# Mutating a minibinder against a DUF5615 domain-containing protein

The target, a DUF5615 domain-containing protein from Alphaproteobacteria: MRFLADECCPKAVVDRLRADGHDVRYAAETDHRAADEDLLRVANAEDRFIVTEDFDFGDMLIRDRLPAVGAIILYLPKLDPQERAARLAVVLAEPGFDPRGALAIVESRRVRQRKLEWS

The starting design, a 69-residue minibinder: KRFRFEAEYDPEFEQIIYYAYYRDKKTGKESVVEVTVNEEGILFFKEDGPFDILDELEEELLEFIRSLQ

Structure prediction before any mutation:
Amino acid sequence: MRFLADECCPKAVVDRLRADGHDVRYAAETDHRAADEDLLRVANAEDRFIVTEDFDFGDMLIRDRLPAVGAIILYLPKLDPQERAARLAVVLAEPGFDPRGALAIVESRRVRQRKLEWS
Amino acid sequence: KRFRFEAEYDPEFEQIIYYAYYRDKKTGKESVVEVTVNEEGILFFKEDGPFDILDELEEELLEFIRSLQ
């Protein structure tokens, strides 16, 4: 998959995604002062899913109805960064998991999705 | 009690899909959410479900699964 990870995303998560063969653009490396809206525009132009720990991204997609390829919010406050990376890898490997056109929230015992509507 | 469950086998992904039916308090209509459970016990919801009662859904789903065994 192709991802854009914002500055809030732990480096361990980005490293694991790259190790598993995903194409990851990491804002801490290239876009460290970009506004969230600018990151979203880059993600859409490059066909990338957003990966973040910041629920403000969710507000942009749900409340403000800004278009997105899809987004994944990691909400794993009791896990360390390497454990968060491992959990996301398990979720991405699950048959039938497809966050395209959706906001997915990854929690410790569940993954929930909300279909995005920008019309 | 809050949910009625049905199970269906999905041959494409070789997994069981659980359908949780509940009554939407605002519309009075029956609504449905699909959920799958992986080998680690992680619940995967495929759509925007009844988020205010997800813990109750999870509890009743686990009871339903146990009753099938």

The site centred on an arginine-rich target strand, Arg110 to Arg114, which paired with the binder's fourth strand through backbone hydrogen bonds. To one side, acidic binder residues met the arginines. To the other, the binder's Phe44 and Phe13 lay against a patch that included the target's Val91, Pro95, Gly96 and Phe97. Every structure and outcome here came from a prediction model, and none was measured in a laboratory.

## F51E+F64W

Computed binding went up, and this variant became the working design. The binder's Phe51, in a loop, had rested against the target's Arg112, whereas Glu51 formed a salt bridge with Arg114. Helix position 64 made no lasting target contact as either residue. Charge pairing was therefore the likelier explanation, although the mutations were not tested separately.

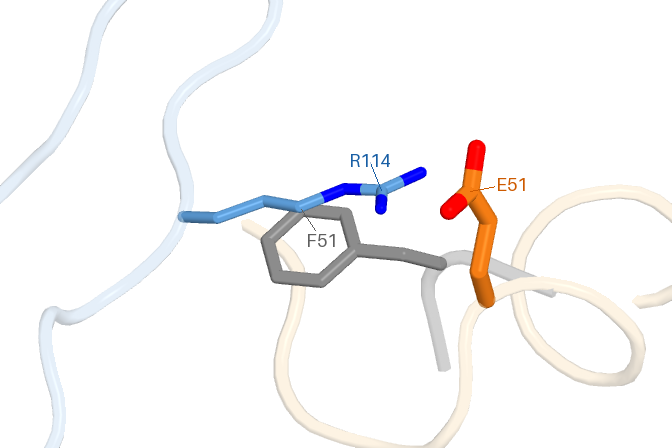
F51E beside the target's Arg114, with the old binder overlaid on the new pose, the old side chain gray, the new one orange and target residues blue. Only one of the repeated predictions is pictured each time, with dashes for its possible hydrogen bonds; the text follows the consensus of the predictions, so the two can differ.

## F13S+K46F

This pair scored far below the working design, and the model could not place it reliably. Serine removed the binder ring that had covered the target's Pro95 and Gly96, while Lys46 had only grazed the target's Gly96 and Gln113. Losing the ring may have mattered more, but either mutation could have contributed.

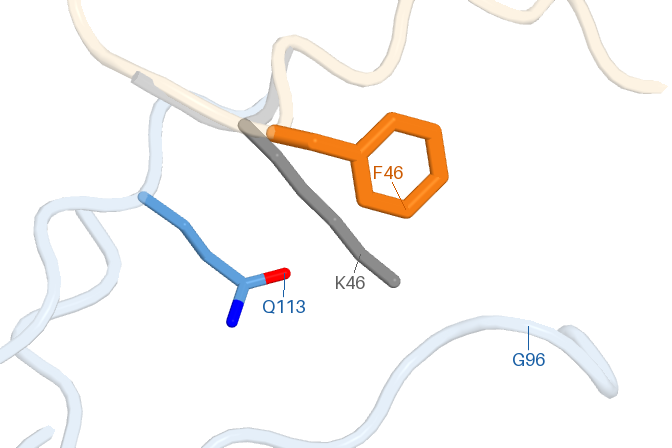
K46F with the target's Gly96 and Gln113.

## G41A+L43F

By the model, this variant was much less likely to bind, and its position was uncertain. The binder's Leu43 had hydrogen-bonded through its backbone to the target's Arg109 and Val111, with its side chain against Arg110. Gly41 had just brushed the target's Arg109. Added bulk at either position may have disturbed the strand pairing.

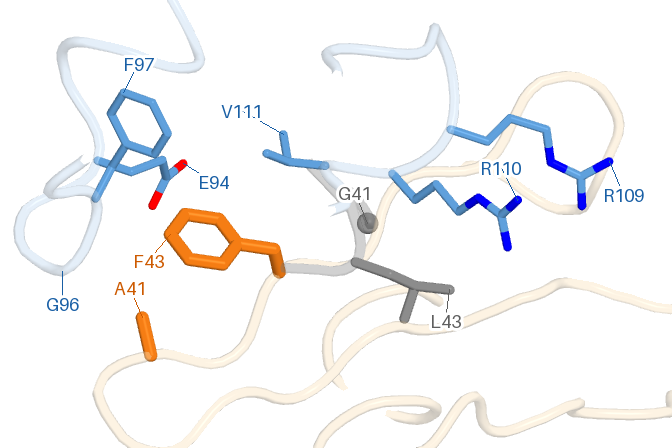
L43F and G41A near the target's Arg109, Arg110 and Val111.

## N38D+L43Y

A much weaker binder was expected, again without a dependable pose. The binder's Asn38 had hydrogen-bonded to the target's Glu94, and aspartate would bring a like charge to that spot. Tyrosine also put a ring in the pairing strand, so the cause remained ambiguous.

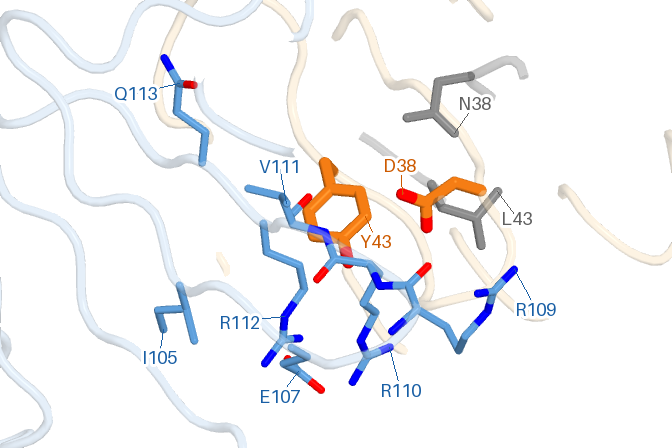
L43Y and N38D, overlaid on the earlier pose, with target residues including Arg109 to Gln113.

## L43F+F44L

Computed binding fell sharply, leaving no trustworthy complex. The binder's Phe44 had reached the target's Val91, Glu94, Phe97 and Val111. Leucine might fill that largely hydrophobic hollow less well, but the accompanying replacement of Leu43 could equally have been responsible.

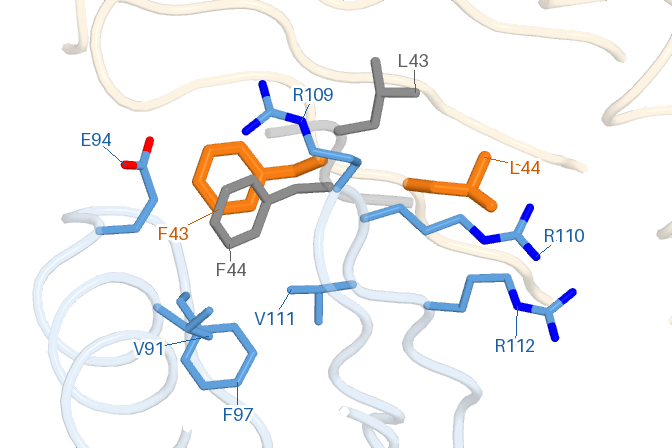
F44L and L43F, overlaid on the earlier pose, with target residues including Val91, Phe97 and Val111.

## F13Y

Tyrosine scored below phenylalanine at this binder loop position. The ring still lay on the target's Pro95 and Gly96, but the binder's Asn38 lost its bond to Glu94, and the backbone bonds to the target's Gln113 rearranged. The hydroxyl may have shifted the fit, though the local contacts did not explain the drop.

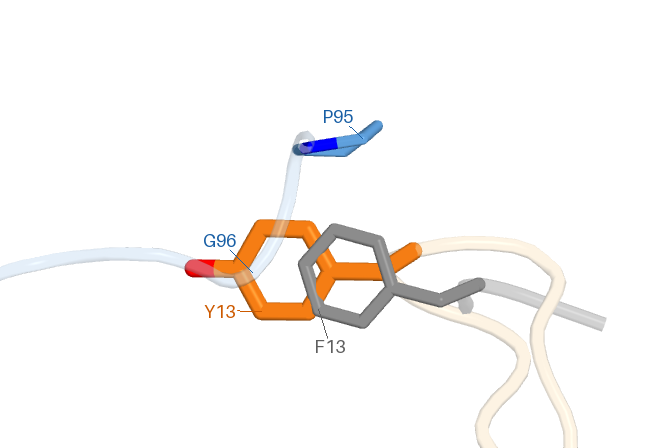
F13Y with the target's Pro95 and Gly96.

## E51D

The variant was expected to be a weaker binder. Its Asp51 formed a salt bridge with the target's Arg112, giving up Glu51's bridge and packing with Arg114, and the binder's Phe45 lost contact with Arg112. With the charge unchanged, side-chain reach probably made the difference.

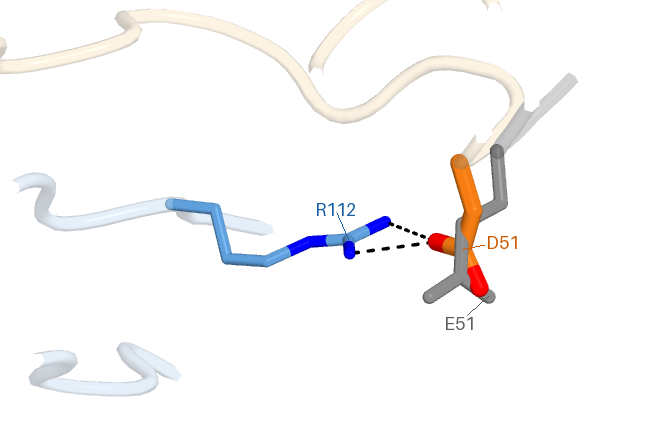
E51D and the target's Arg112, with the old binder overlaid on the new pose.

## F45W+E51Q

The model judged this pair far less likely to bind and gave no reliable placement. The binder's Phe45 had lain against the target's Arg110 and Arg112 while its backbone bonded to Val111 and Gln113. Tryptophan may have crowded that space, and glutamine removed the charge that had paired with the target's Arg114.

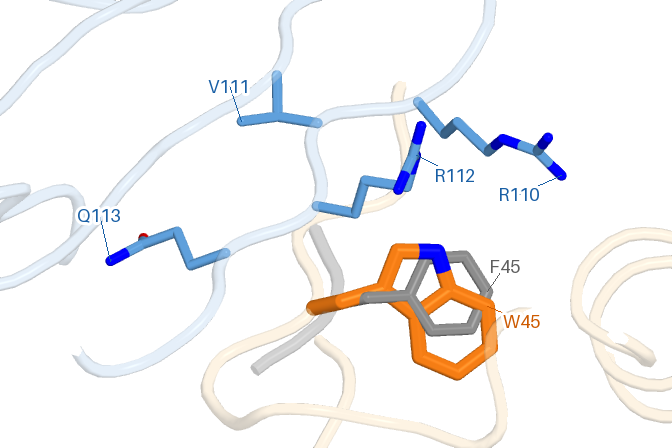
F45W with the target's Arg110 to Gln113.

## E40L

This mutation scored above the working design and was kept. The binder's Glu40 had made a backbone hydrogen bond to the target's Arg109; Leu40 instead lightly touched Val90, and the binder's Asn38 settled against the target's Glu94. A nonpolar residue plausibly suited the valine's surroundings, although so light a contact explained little.

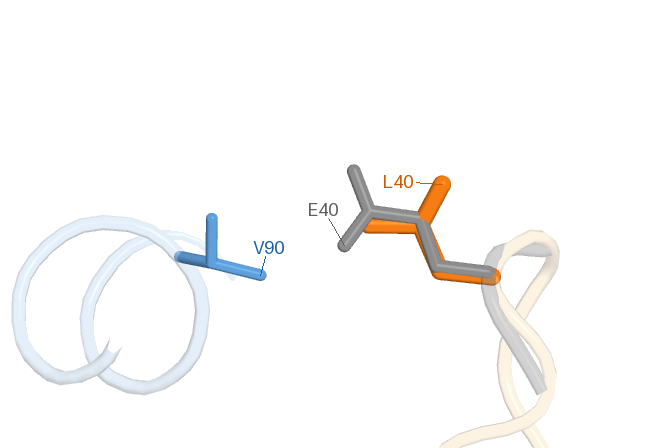
E40L with the target's Val90.

## Q15R

Computed binding rose, and arginine was carried forward. On the binder's second strand, Gln15 had scarcely reached the target's Glu94. The longer, positively charged Arg15 formed a salt bridge with it and hydrogen-bonded to the backbone of the target's Pro95. As no other contacts changed, these two probably accounted for the gain.

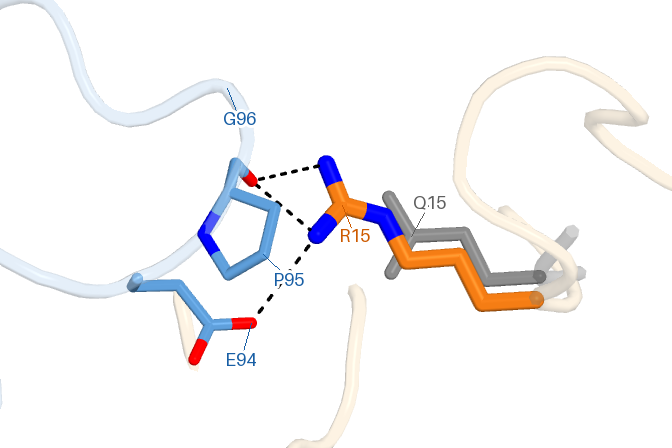
Q15R with the target's Glu94, Pro95 and Gly96.

## F13M

With methionine, the design was expected to be a much weaker binder. Met13 kept contact with the target's Pro95 but not Gly96. The binder's Arg15 and Asn38 lost hydrogen bonds to that loop, and its Glu39 approached the like-charged target Glu94. A flexible chain apparently could not substitute for a flat ring.

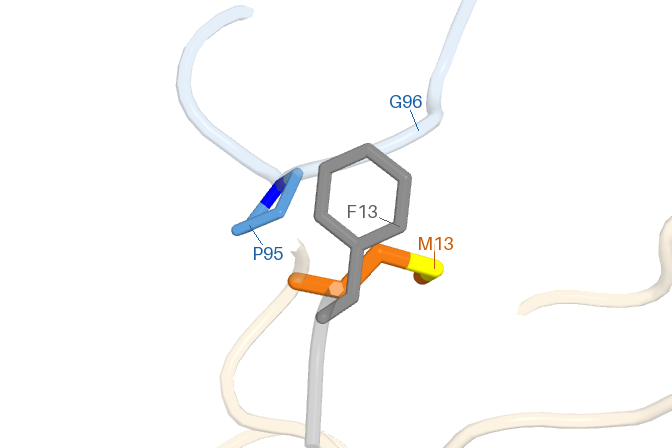
F13M with the target's Pro95 and Gly96.

## F13Q+E51L

This variant scored well below the working design. The binder's polar Gln13 only skimmed the target's Pro95 and Gly96, while Leu51 traded the Arg114 salt bridge for packing against the target's Arg112. Both positions had fared worse when changed alone, so both may have contributed.

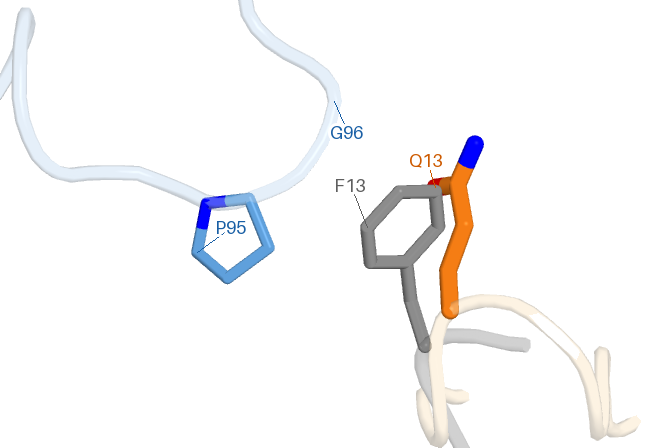
F13Q with the target's Pro95 and Gly96.

## L54W

Computed binding went down. In the binder's helix, Leu54 had touched the target's Arg114, whereas Trp54 lay against Arg110 and Arg112. Tryptophan often stacks well on arginine, but here the binder's Phe45 and Glu47 lost their backbone bonds to the target's Gln113, with Asp48 bonding there instead. The large ring may have displaced the end of the strand.

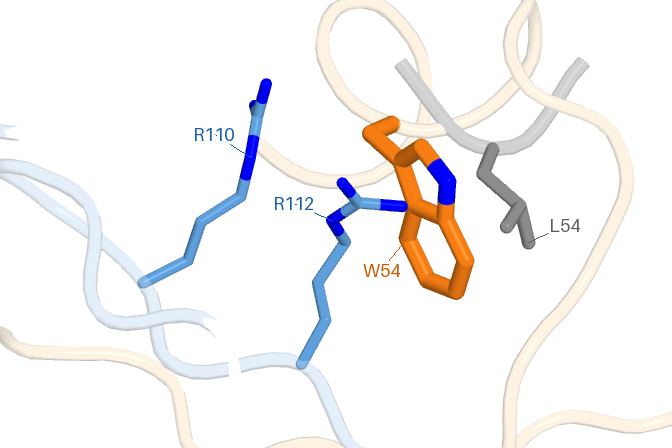
L54W with the target's Arg110 and Arg112, the old binder overlaid on the new pose.

## L43F+E58G

By the model, binding became far less likely. The binder's Phe43 preserved leucine's contacts, but Gly58 gave up salt bridges to the target's Arg110 and Arg112, and the binder's Arg15 lost its bridge to Glu94. Glycine also tends to destabilize helices. That pointed toward E58G, yet every earlier variant containing L43F had also dropped steeply.

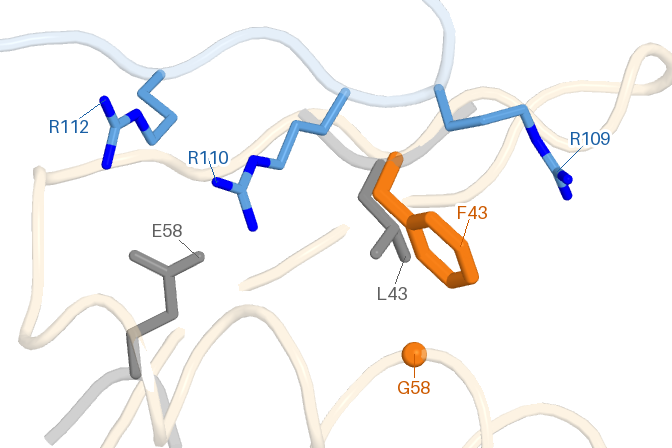
L43F and E58G with the target's Arg109, Arg110 and Arg112.

## I42K+L43P

Computed binding dropped steeply, and no convincing pose emerged. Proline lacks the amide hydrogen needed for the binder's backbone pairing at position 43. Lysine put a positive charge where Ile42 had rested against the target's Arg110. Either could have disrupted the interface.

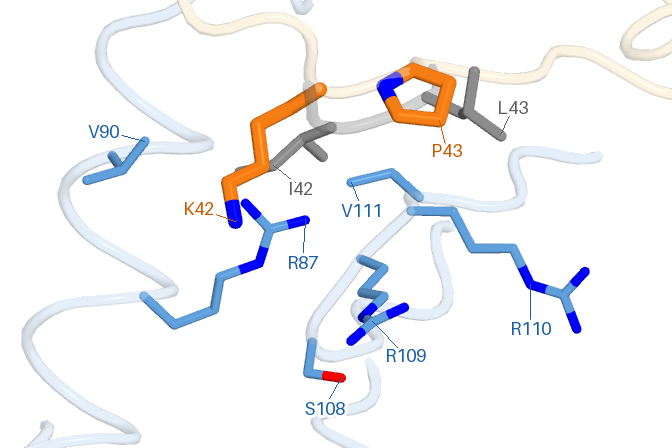
L43P and I42K with target residues including Arg87 and Arg109 to Val111.

## I42W+L54I

This variant was expected to be a stronger binder and became the working design. Where Ile42 had touched only the target's Arg110, Trp42 spread across Arg87, Val90, Val91 and Arg109, a mix of valines and arginine stems well suited to a broad ring. Binder residue 54 moved from the target's Arg114 to Arg112. The binder's Asp52 and Asp55 gained salt bridges to Arg112 and Arg110, respectively, while Glu51 lost its bridge to Arg114. Tryptophan's wider contact was a plausible cause, but neither mutation was isolated.

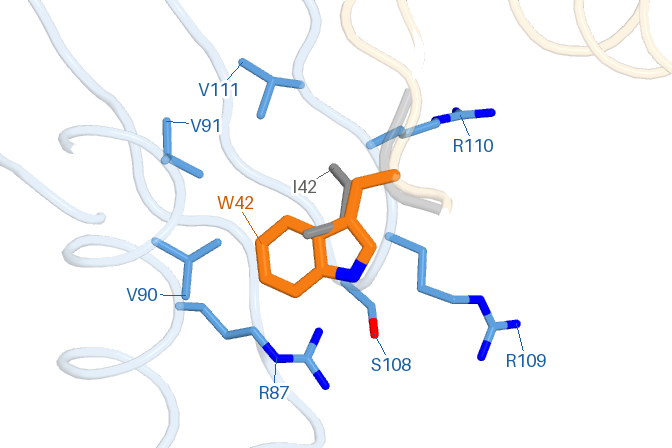
I42W with target residues including Arg87, Val90, Val91 and Arg109.

## D55Y

Tyrosine scored far below aspartate here. The binder's Tyr55 still touched the target's Arg110 but could not form the salt bridge, and the binder's Arg15 also lost its bridge to Glu94. Packing apparently could not replace charge pairing at this helix position.

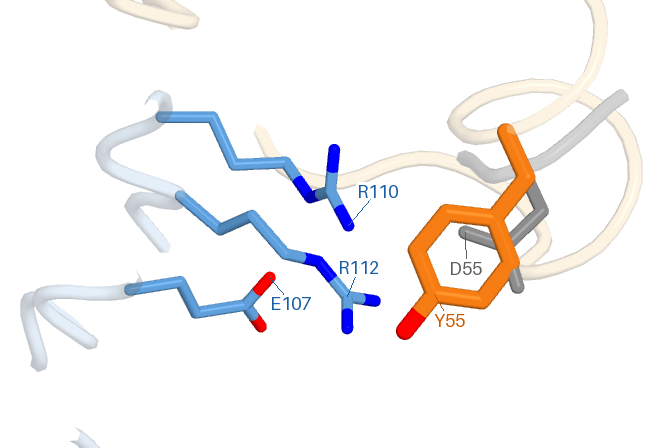
D55Y with the target's Glu107, Arg110 and Arg112.

## The resulting design

The best design carried Q15R+E40L+I42W+F51E+L54I+F64W. It was expected to be a much stronger binder than the start, and its interface was predicted with confidence.

Its sequence: KRFRFEAEYDPEFERIIYYAYYRDKKTGKESVVEVTVNELGWLFFKEDGPEDIIDELEEELLEWIRSLQ

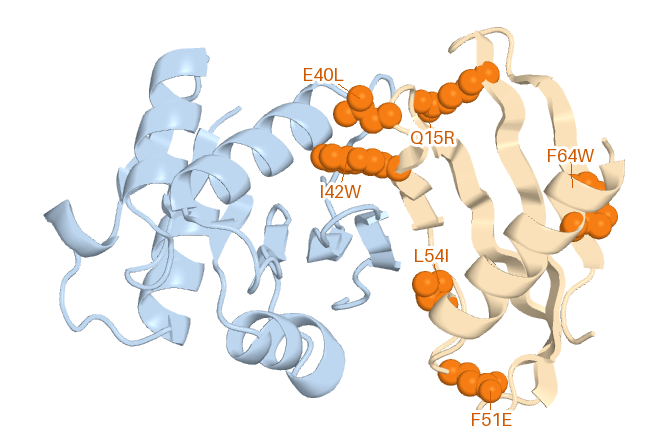
The whole final complex, with the target pale blue, the binder pale orange and side chains that differ from the start as orange spheres.

## What this target wants from a binder

The predictions favored a strand whose backbone, at binder positions 43, 45 and 47, paired with the target's Arg109, Val111 and Gln113. Aromatic binder residues surrounded this pairing: Trp42 against the target's helix, Phe44 against Phe97 and Val111, and Phe45 against Arg110 and Arg112. At binder position 13, phenylalanine covered the target's Pro95 and Gly96 and outperformed every replacement tried.

They also favored complementary charge. The binder's Glu47, Asp52, Asp55 and Glu58 paired with the target's Arg110, Arg112 and Arg114, while its Arg15 met Glu94. Glutamate was preferred to aspartate at binder position 51, although its salt bridge did not persist. Leucine suited binder position 40, and position 54 did better with a medium aliphatic residue than with tryptophan.

The predictions argued against removing the binder's acids facing the arginines, or losing its ring at position 13. Every variant that put a ring or proline in place of the binder's Leu43 also fared much worse, though each carried a second mutation.